# Designing a minibinder for Streptomyces peptidase M52

How does a small protein grip a surface that is partly oily and partly charged? This site on peptidase M52 from Streptomyces mixes leucines, prolines and other nonpolar residues with arginines and acidic side chains. A binder has to cover nonpolar surface while leaving charged groups either paired or open to water.

Target sequence: MEAGSRTVVIGLGNEFRRDDGVGWTVAGLLKRRAEEFPLPPGVVVAQCDGDPGRLIELWGDAGLAVVVDACFPPAAEPGRTHRWEEAAGGPPSATGPARHSTHGLGFAEAVDLGRALGRIPRRLIVYAVEGADLSPGPGLTPAVAGVVPELLRRIRADLERHGVFAGGARGVHAGPTGTRRTEVTARWPFA

Starting binder, 84 residues: MRKRLVALIRREAAAAEGKAAEKLLKLGDLSIDLMIAPQPSKKTGDPIFELAAYVFEGLDASAITAQYNIKTKKISDVEEYEAR

Folding the sequences together gives this model.
């Protein structure tokens, strides 16, 4: 298997700060609902609080990493979703919604440090959802919760277009959401 | 527990009238991942659940959001969202 053949989806944020939990909600759904919403084989799904060391560990030298986060710009339009690709060899992105993420500094540090260590994805796609509420407590506001279906569709499309096609590969790959494949462990999903 | 809460909400929706109740009754028996955010209502201060149900059917996903007022046992603010 070639270097950079891994594919990972990372939900960033804090599930106990309302809309700052959108990344974790997306990742959680991909994990829990893998049978109903399958991803390409071999995709790993993870959640992260934005620590740069953990981000680098999760994405490593992946062929594709997809990151999902919230942002809170001035005059936010809750639910508005931004997508961009970080340049693998260019300067760190300072454009757009990354500036307004509560985890943006950690993400930028992860990119900078990852480049220095040679531990950066070949392709890094970022989604940022504008949030309405950053107060303590779980759960998304309606405007943010409402974009999750489209976000899931867009993420799966990115994985299919740009991810490593491990179709036909057997073994222990984590399956669409980081869970086990159905032919072996599908008896686990309870809903 | 989740199934019991969904059943309770559907029972209250069946007893209620209006477009909010109609939307919740159309959820059916599809796969549902219910997300709940307990908080006080901004209008009344009553305890509410702010609900998001994620429904997956084939390659499609949708969300239904609503408020359930724990004190009055009424459903309100039902909205449906689909992937584009």
């Amino acid at each position: 298997m070639e270097a950079g053949s891994r594919t990972v989806v990372i939900g960033l944020g804090n599930e106990f700060r309302r809309d700052d939990g959108v990344g974790w909600t997306v990742a959680g759904l991909l994990k829990r609902r893998a049978e109903e919403f399958p991803l390409p084989p071999g995709v790993v799904v993870a959640q992260c609080d934005g620590d740069p060391g953990r981000l680098i560990e999760l994405w490593g030298d992946a062929g594709l990493a997809v990151v999902v986060d919230a942002c809170f710009p001035p005059a936010a339009e809750p639910g508005r979703t931004h997508r961009w690709e970080e340049a693998a060899g260019g300067p760190p992105s300072a454009t757009g919604p990354a500036r307004h993420s509560t985890h943006g500094l950690g993400f930028a540090e992860a990119v900078d440090l990852g480049r220095a260590l040679g531990r950066i994805p070949r392709r890094l796609i970022v989604y940022a959802v504008e949030g309405a509420d950053l107060s303590p407590g779980p759960g998304l506001t309606p405007a943010v919760a409402g974009v999750v279906p489209e976000l899931l569709r867009r993420i799966r499309a990115d994985l299919e277009r740009h991810g490593v096609f491990a179709g036909g590969a057997r073994g222990v790959h984590a399956g669409p959401t980081g869970t086990r494949r159905t032919e072996v462990t599908a008896r686990w999903p309870f809903a | 527990m989740r199934k019991r809460l969904v059943a309770l909400i559907r029972r209250e929706a069946a007893a209620a009238e209006g477009k909010a109740a109609e939307k919740l009754l159309k959820l059916g028996d599809l796969s549902i991942d219910l997300m709940i955010a307990p908080q006080p209502s901004k209008k009344t201060g009553d305890p509410i659940f702010e609900l998001a149900a994620y429904v997956f059917e084939g390659l499609d996903a949708s969300a239904i959001t609503a408020q359930y007022n724990i004190k009055t046992k009424k459903i309100s603010d039902v909205e449906e969202y689909e992937a584009r």

None of these binders has been made or assayed, so every structure and binding effect is a computed prediction. Each design alters the current lead, the best binder up to that point, and all changes are in the binder.

## 1. What does Tyr54 to His do?

Predicted affinity decreases sharply. In the starting binder, this strand 3 tyrosine rests against target Leu29 and Val148 and hydrogen-bonds to the backbone of target Ala145. Smaller, more polar histidine may suit that patch poorly, but no reliable pose emerges to confirm this.

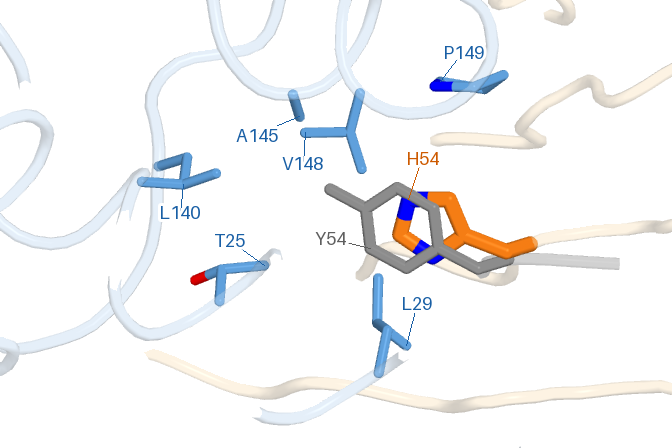
Tyr54 to His is overlaid on the earlier pose, with the old side chain gray, the new one orange, and target residues including Leu29, Ala145 and Val148 blue. Throughout, dashed lines are the polar contacts of just the one model drawn; some don't hold up in repeat predictions, and the text doesn't count them.

## 2. How does Tyr54 to Val fare?

Predicted binding is about the same, so the starting binder remains the current lead. Valine keeps the contact with target Leu29 but gives up Val148 and Ala145. The binder shifts, adding a salt bridge from its Asp33 to target Arg33 and packing between its Met35 and target Leu140, which may compensate.

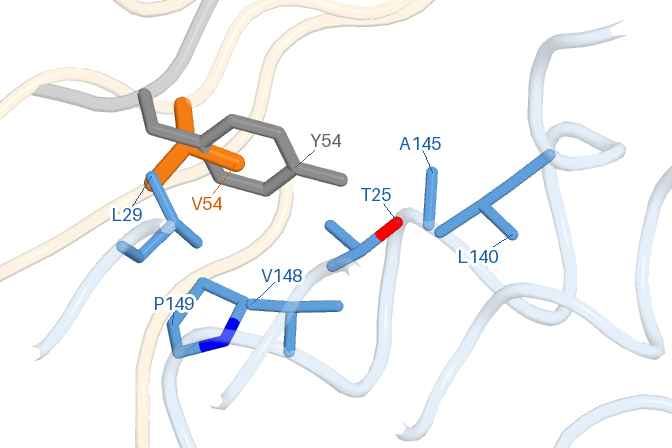
Tyr54 to Val is shown with target Leu29, Leu140 and Val148.

## 3. What follows from Ala63 to Val?

This change is expected to help, and the design becomes the current lead. On strand 4, alanine touches target Pro149, whereas valine also reaches Gly146. Glycine has no side chain, so it plausibly leaves room on the target helix for a branched neighbor. Binder Leu59 also gains contact with target Pro38.

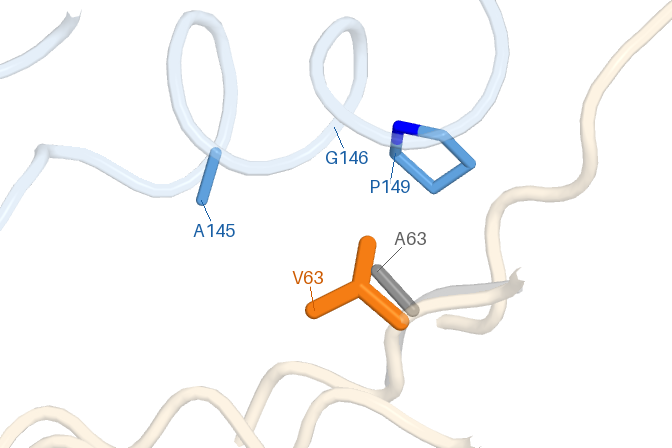
Ala63 to Val appears beside target Ala145, Gly146 and Pro149.

## 4. What about Ser62 to Ile with Val63 to Trp?

The result is a far poorer predicted binder and is dropped. In the current lead, these strand 4 residues lie by target Pro149, the serine grazing it and the valine also meeting Gly146. Tryptophan may be too bulky here, but the new pose is uncertain and neither change is tried alone.

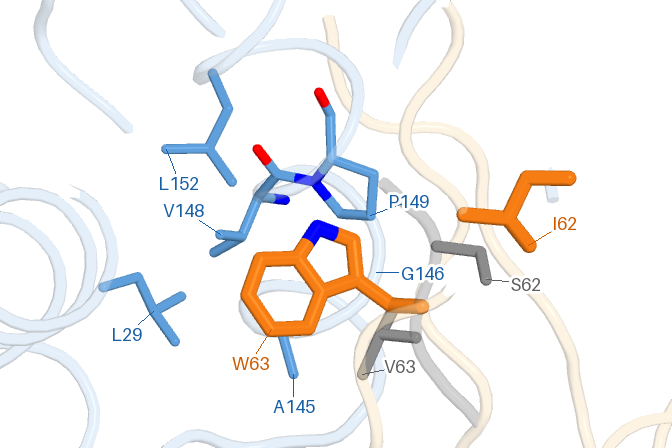
Ser62 to Ile and Val63 to Trp are overlaid on the earlier pose near target Gly146 and Pro149.

## 5. What is the effect of Phe56 to Tyr?

It is predicted to destabilize the complex greatly, so phenylalanine stays. This strand 3 ring nestles among target Leu29, Arg33, Glu36, Phe37 and Leu152. An added hydroxyl may be hard to accommodate in this particular arrangement, though the variant cannot be placed with confidence.

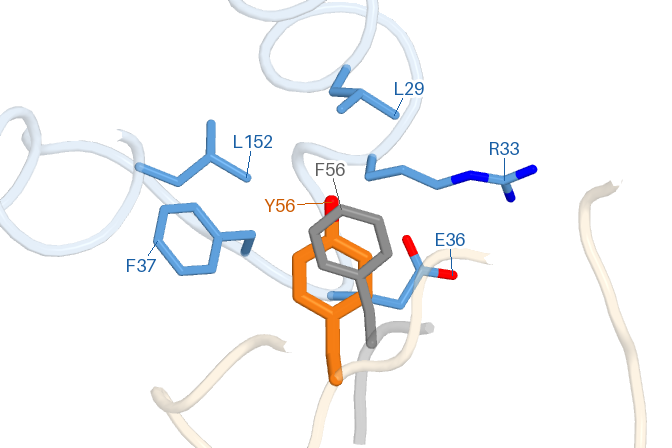
Phe56 to Tyr is overlaid on the earlier pose among target Leu29, Arg33, Phe37 and Leu152.

## 6. How do Asp33 to Glu and Glu57 to Asp fare together?

Predicted affinity increases greatly, making this the current lead. On strand 2, binder Asp33 touches target Leu29 and forms salt bridges with Arg32 and Arg33. The longer glutamate keeps Leu29, releases Arg33, and lies against Arg32 while still pairing with its charge. Binder position 57, on strand 3, has no lasting target contact before or after.

The pose also shifts. The backbone of binder Gly58 now hydrogen-bonds to target Arg33, and binder Leu59 trades target Pro38 for Phe37 and Arg156. Binder Phe56 loses target Phe37, and binder Ala37 loses target Gly139. Glutamate's reach may permit a better overall fit, but the credit belongs to the pair.

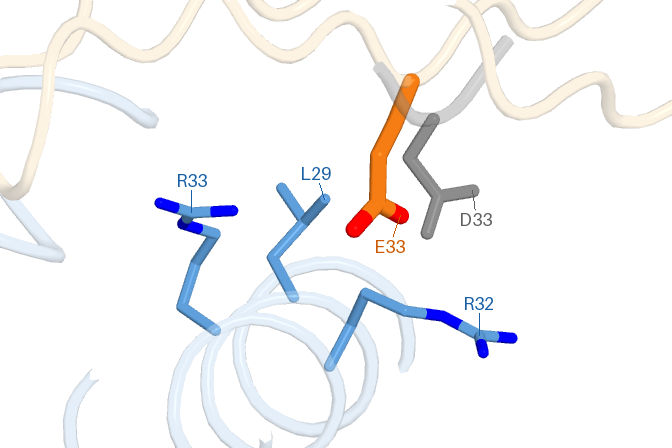
Asp33 to Glu is shown with target Leu29, Arg32 and Arg33.

## 7. What does Tyr81 to Glu do?

Predicted affinity holds about level, and the current lead stands. Both side chains touch target Gly146 from strand 6, suggesting that this contact needs no ring. A new salt bridge between binder Lys26 and target Glu36 brings no clear net gain.

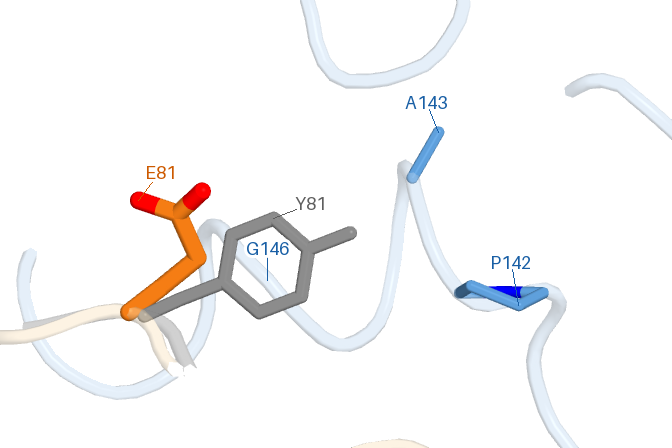
Tyr81 to Glu appears near target Pro142, Ala143 and Gly146.

## 8. How does Ala37 to Asn fare?

It is expected to make little difference and is not kept. Alanine on strand 2 touches target Pro138, and asparagine extends that contact along the loop to Gly139. Touching more of the target does not always raise predicted affinity.

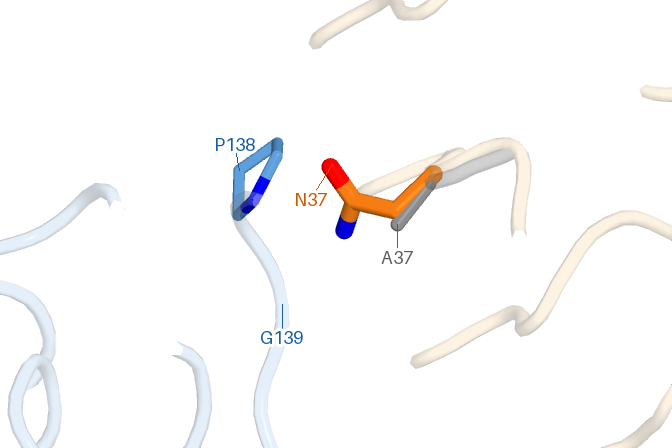
Ala37 to Asn is shown beside target Pro138 and Gly139.

## 9. What follows from Tyr54 to Val with Glu82 to Trp?

The pair is predicted to diminish binding severely and is discarded. Binder Tyr54 now covers target Thr25, Leu29 and Val148, while valine reaches only Leu29. On strand 6, either residue at position 82 merely brushes target Pro149. The binder shifts and gains some contacts, but its Met35 loses packing against target Leu29, as does its Gln39 against target Arg18. Since valine is tolerated in design 2, the tryptophan or the altered lead may account for the difference.

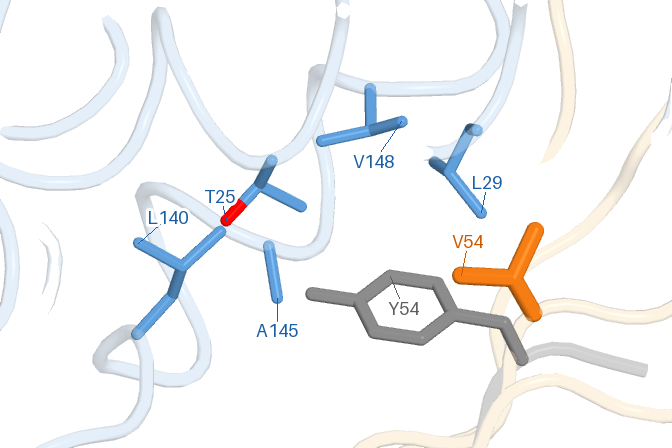
Tyr54 to Val is shown with target Thr25, Leu29 and Val148.

## 10. What about Leu24 to Asp with Tyr54 to Thr?

Together they are expected to hurt, and neither is kept. On strand 1, aspartate replaces leucine's packing against target Arg32 with a salt bridge to Arg33. Threonine, like valine, retains only target Leu29. The shifted binder gains polar contacts with target Arg33 and Glu36, but its Met35 leaves target Thr25 and Leu29. The lost packing may outweigh those gains.

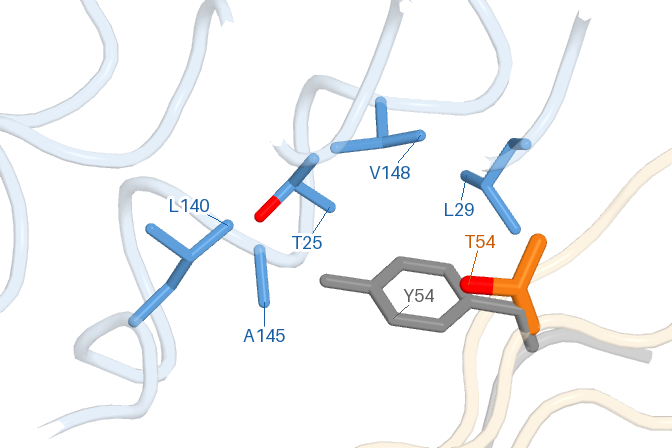
Tyr54 to Thr appears with target Thr25, Leu29 and Val148.

## 11. What is the effect of Leu24 to Gln?

Predicted binding hardly moves, so leucine stays. Both side chains lie against target Arg32, probably because glutamine's methylene groups can supply similar packing.

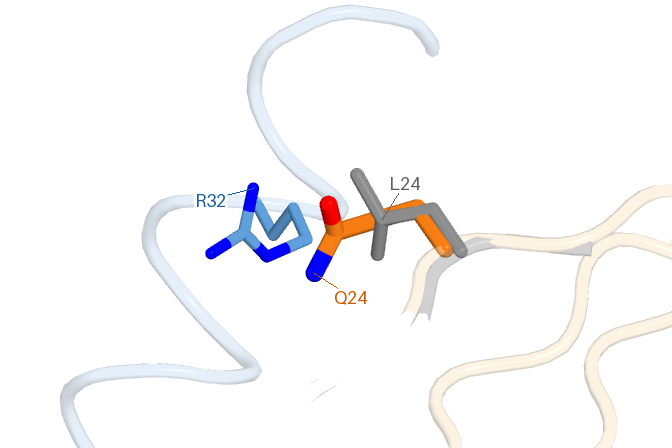
Leu24 to Gln is shown beside target Arg32.

## 12. How do Lys42 to Arg and Phe56 to Val fare together?

This design is a poorer predicted binder and is set aside. Lys42, in a binder loop, forms a salt bridge with target Asp133, which arginine only skims. Valine keeps target Arg33 but loses the ring's contacts with Leu29 and Leu152. As the pose shifts, binder Gly58 also loses its hydrogen bond. Either change could be responsible.

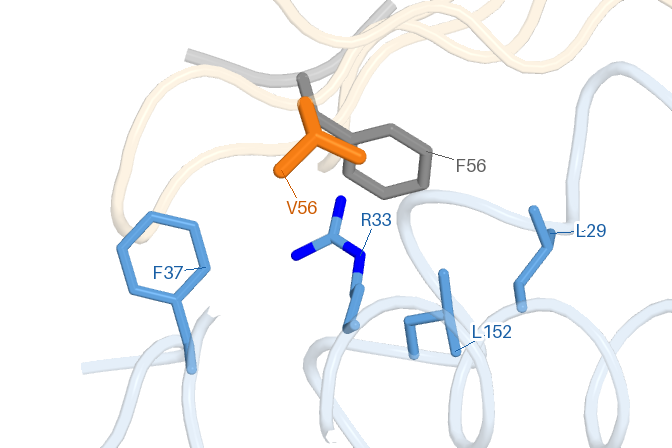
Phe56 to Val appears among target Leu29, Arg33, Phe37 and Leu152.

## 13. What does Val63 to Ala do?

Predicted affinity is essentially unchanged, and valine is retained. Alanine keeps target Pro149 and loses Gly146, while binder Tyr54 gains contact with target Ala145. Valine's advantage in design 3 therefore seems to depend on the surrounding interface.

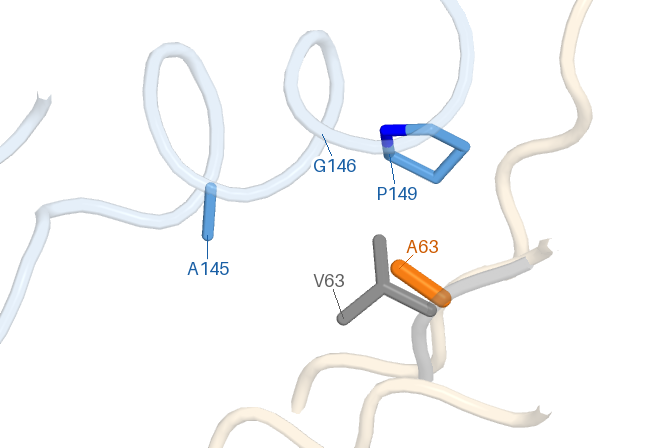
Val63 to Ala is shown with target Ala145, Gly146 and Pro149.

## 14. How does Phe56 to Gln fare?

Predicted affinity decreases steeply, and the current lead stands. A flexible, polar amide is probably a poor substitute for the ring against target Leu29, Arg33 and Leu152. No dependable pose is available to show the new contacts.

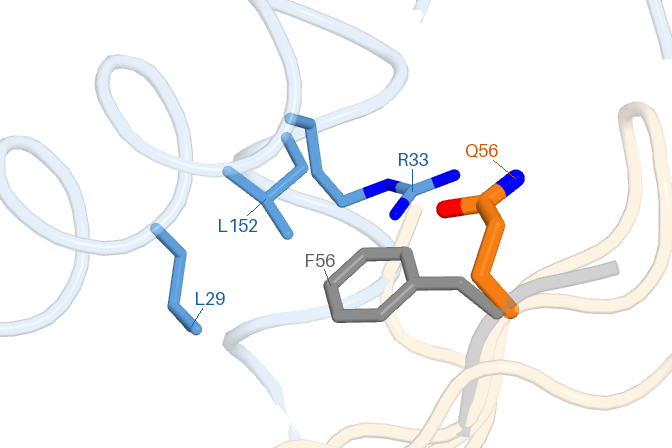
Phe56 to Gln is overlaid on the earlier pose beside target Leu29, Arg33 and Leu152.

## 15. What follows from Ala52 to Ser with Asp60 to Ser?

The pair is predicted to be roughly neutral and is not adopted. On strand 3, Ser52 grazes target Ala145, as alanine does, and also Leu140. On strand 4, Ser60 brushes target Phe37, where aspartate has no stable contact. In the shifted pose, binder Leu59 gains a backbone hydrogen bond to target Arg156, perhaps offsetting its lost packing and the lost bond from binder Gly58.

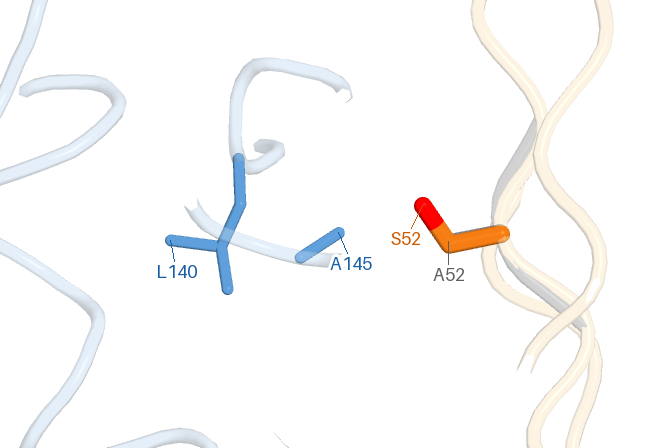
Ala52 to Ser appears near target Leu140 and Ala145.

## 16. What about Phe56 to Tyr with Thr65 to Val?

Predicted binding stays about level, so neither change is kept. Tyrosine retains target Arg33 and Leu152 but loses Leu29, while valine on strand 4 meets target Pro142 as threonine does. The pose shifts, and binder Lys26 pairs with target Glu36. The contrast with design 5 suggests that tolerance of the hydroxyl depends on the newer lead or the accompanying valine.

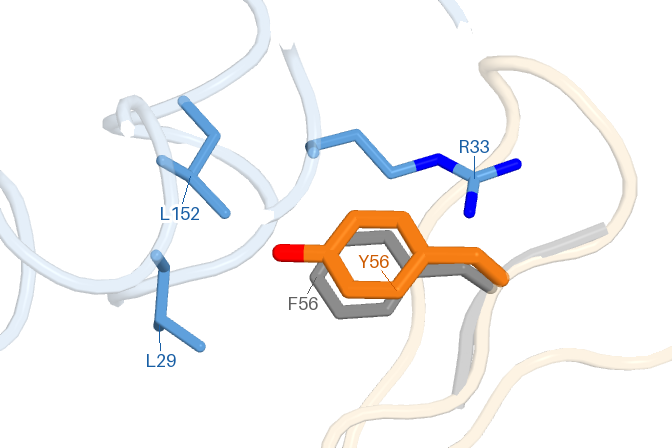
Phe56 to Tyr is shown with target Leu29, Arg33 and Leu152.

## What does this target want from a binder?

The best overall is design 6, a far better predicted binder than the start. It carries Asp33 to Glu, Glu57 to Asp and Ala63 to Val.

Its sequence: MRKRLVALIRREAAAAEGKAAEKLLKLGDLSIELMIAPQPSKKTGDPIFELAAYVFDGLDASVITAQYNIKTKKISDVEEYEAR

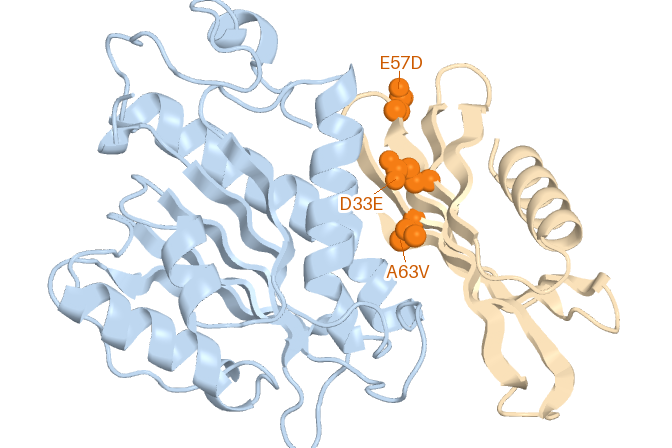
The whole final complex shows the target in pale blue and the binder in pale orange, with side chains that differ from the start as orange spheres.

The predictions favor an aromatic core on strand 3, with binder Tyr54 over target Thr25, Leu29 and Val148, and binder Phe56 against target Leu29, Arg33 and Leu152. Around it, binder Glu33, Lys42 and Glu50 pair with the opposite charges of target Arg32, Asp133 and Arg18. Glu33 is favored together with binder Asp57, while Glu50 is never varied. At binder position 63, a compact nonpolar side chain suits the target helix near Gly146 and Pro149. Binder positions 24, 37 and 81 each accept a polar replacement without clear gain.

The predictions argue against histidine at binder position 54, glutamine at 56, and tryptophan at 63 combined with isoleucine at 62. Shrinking either core ring or adding a hydroxyl at 56 is risky: no such design improves predicted binding, and the tolerated cases come with a shifted pose.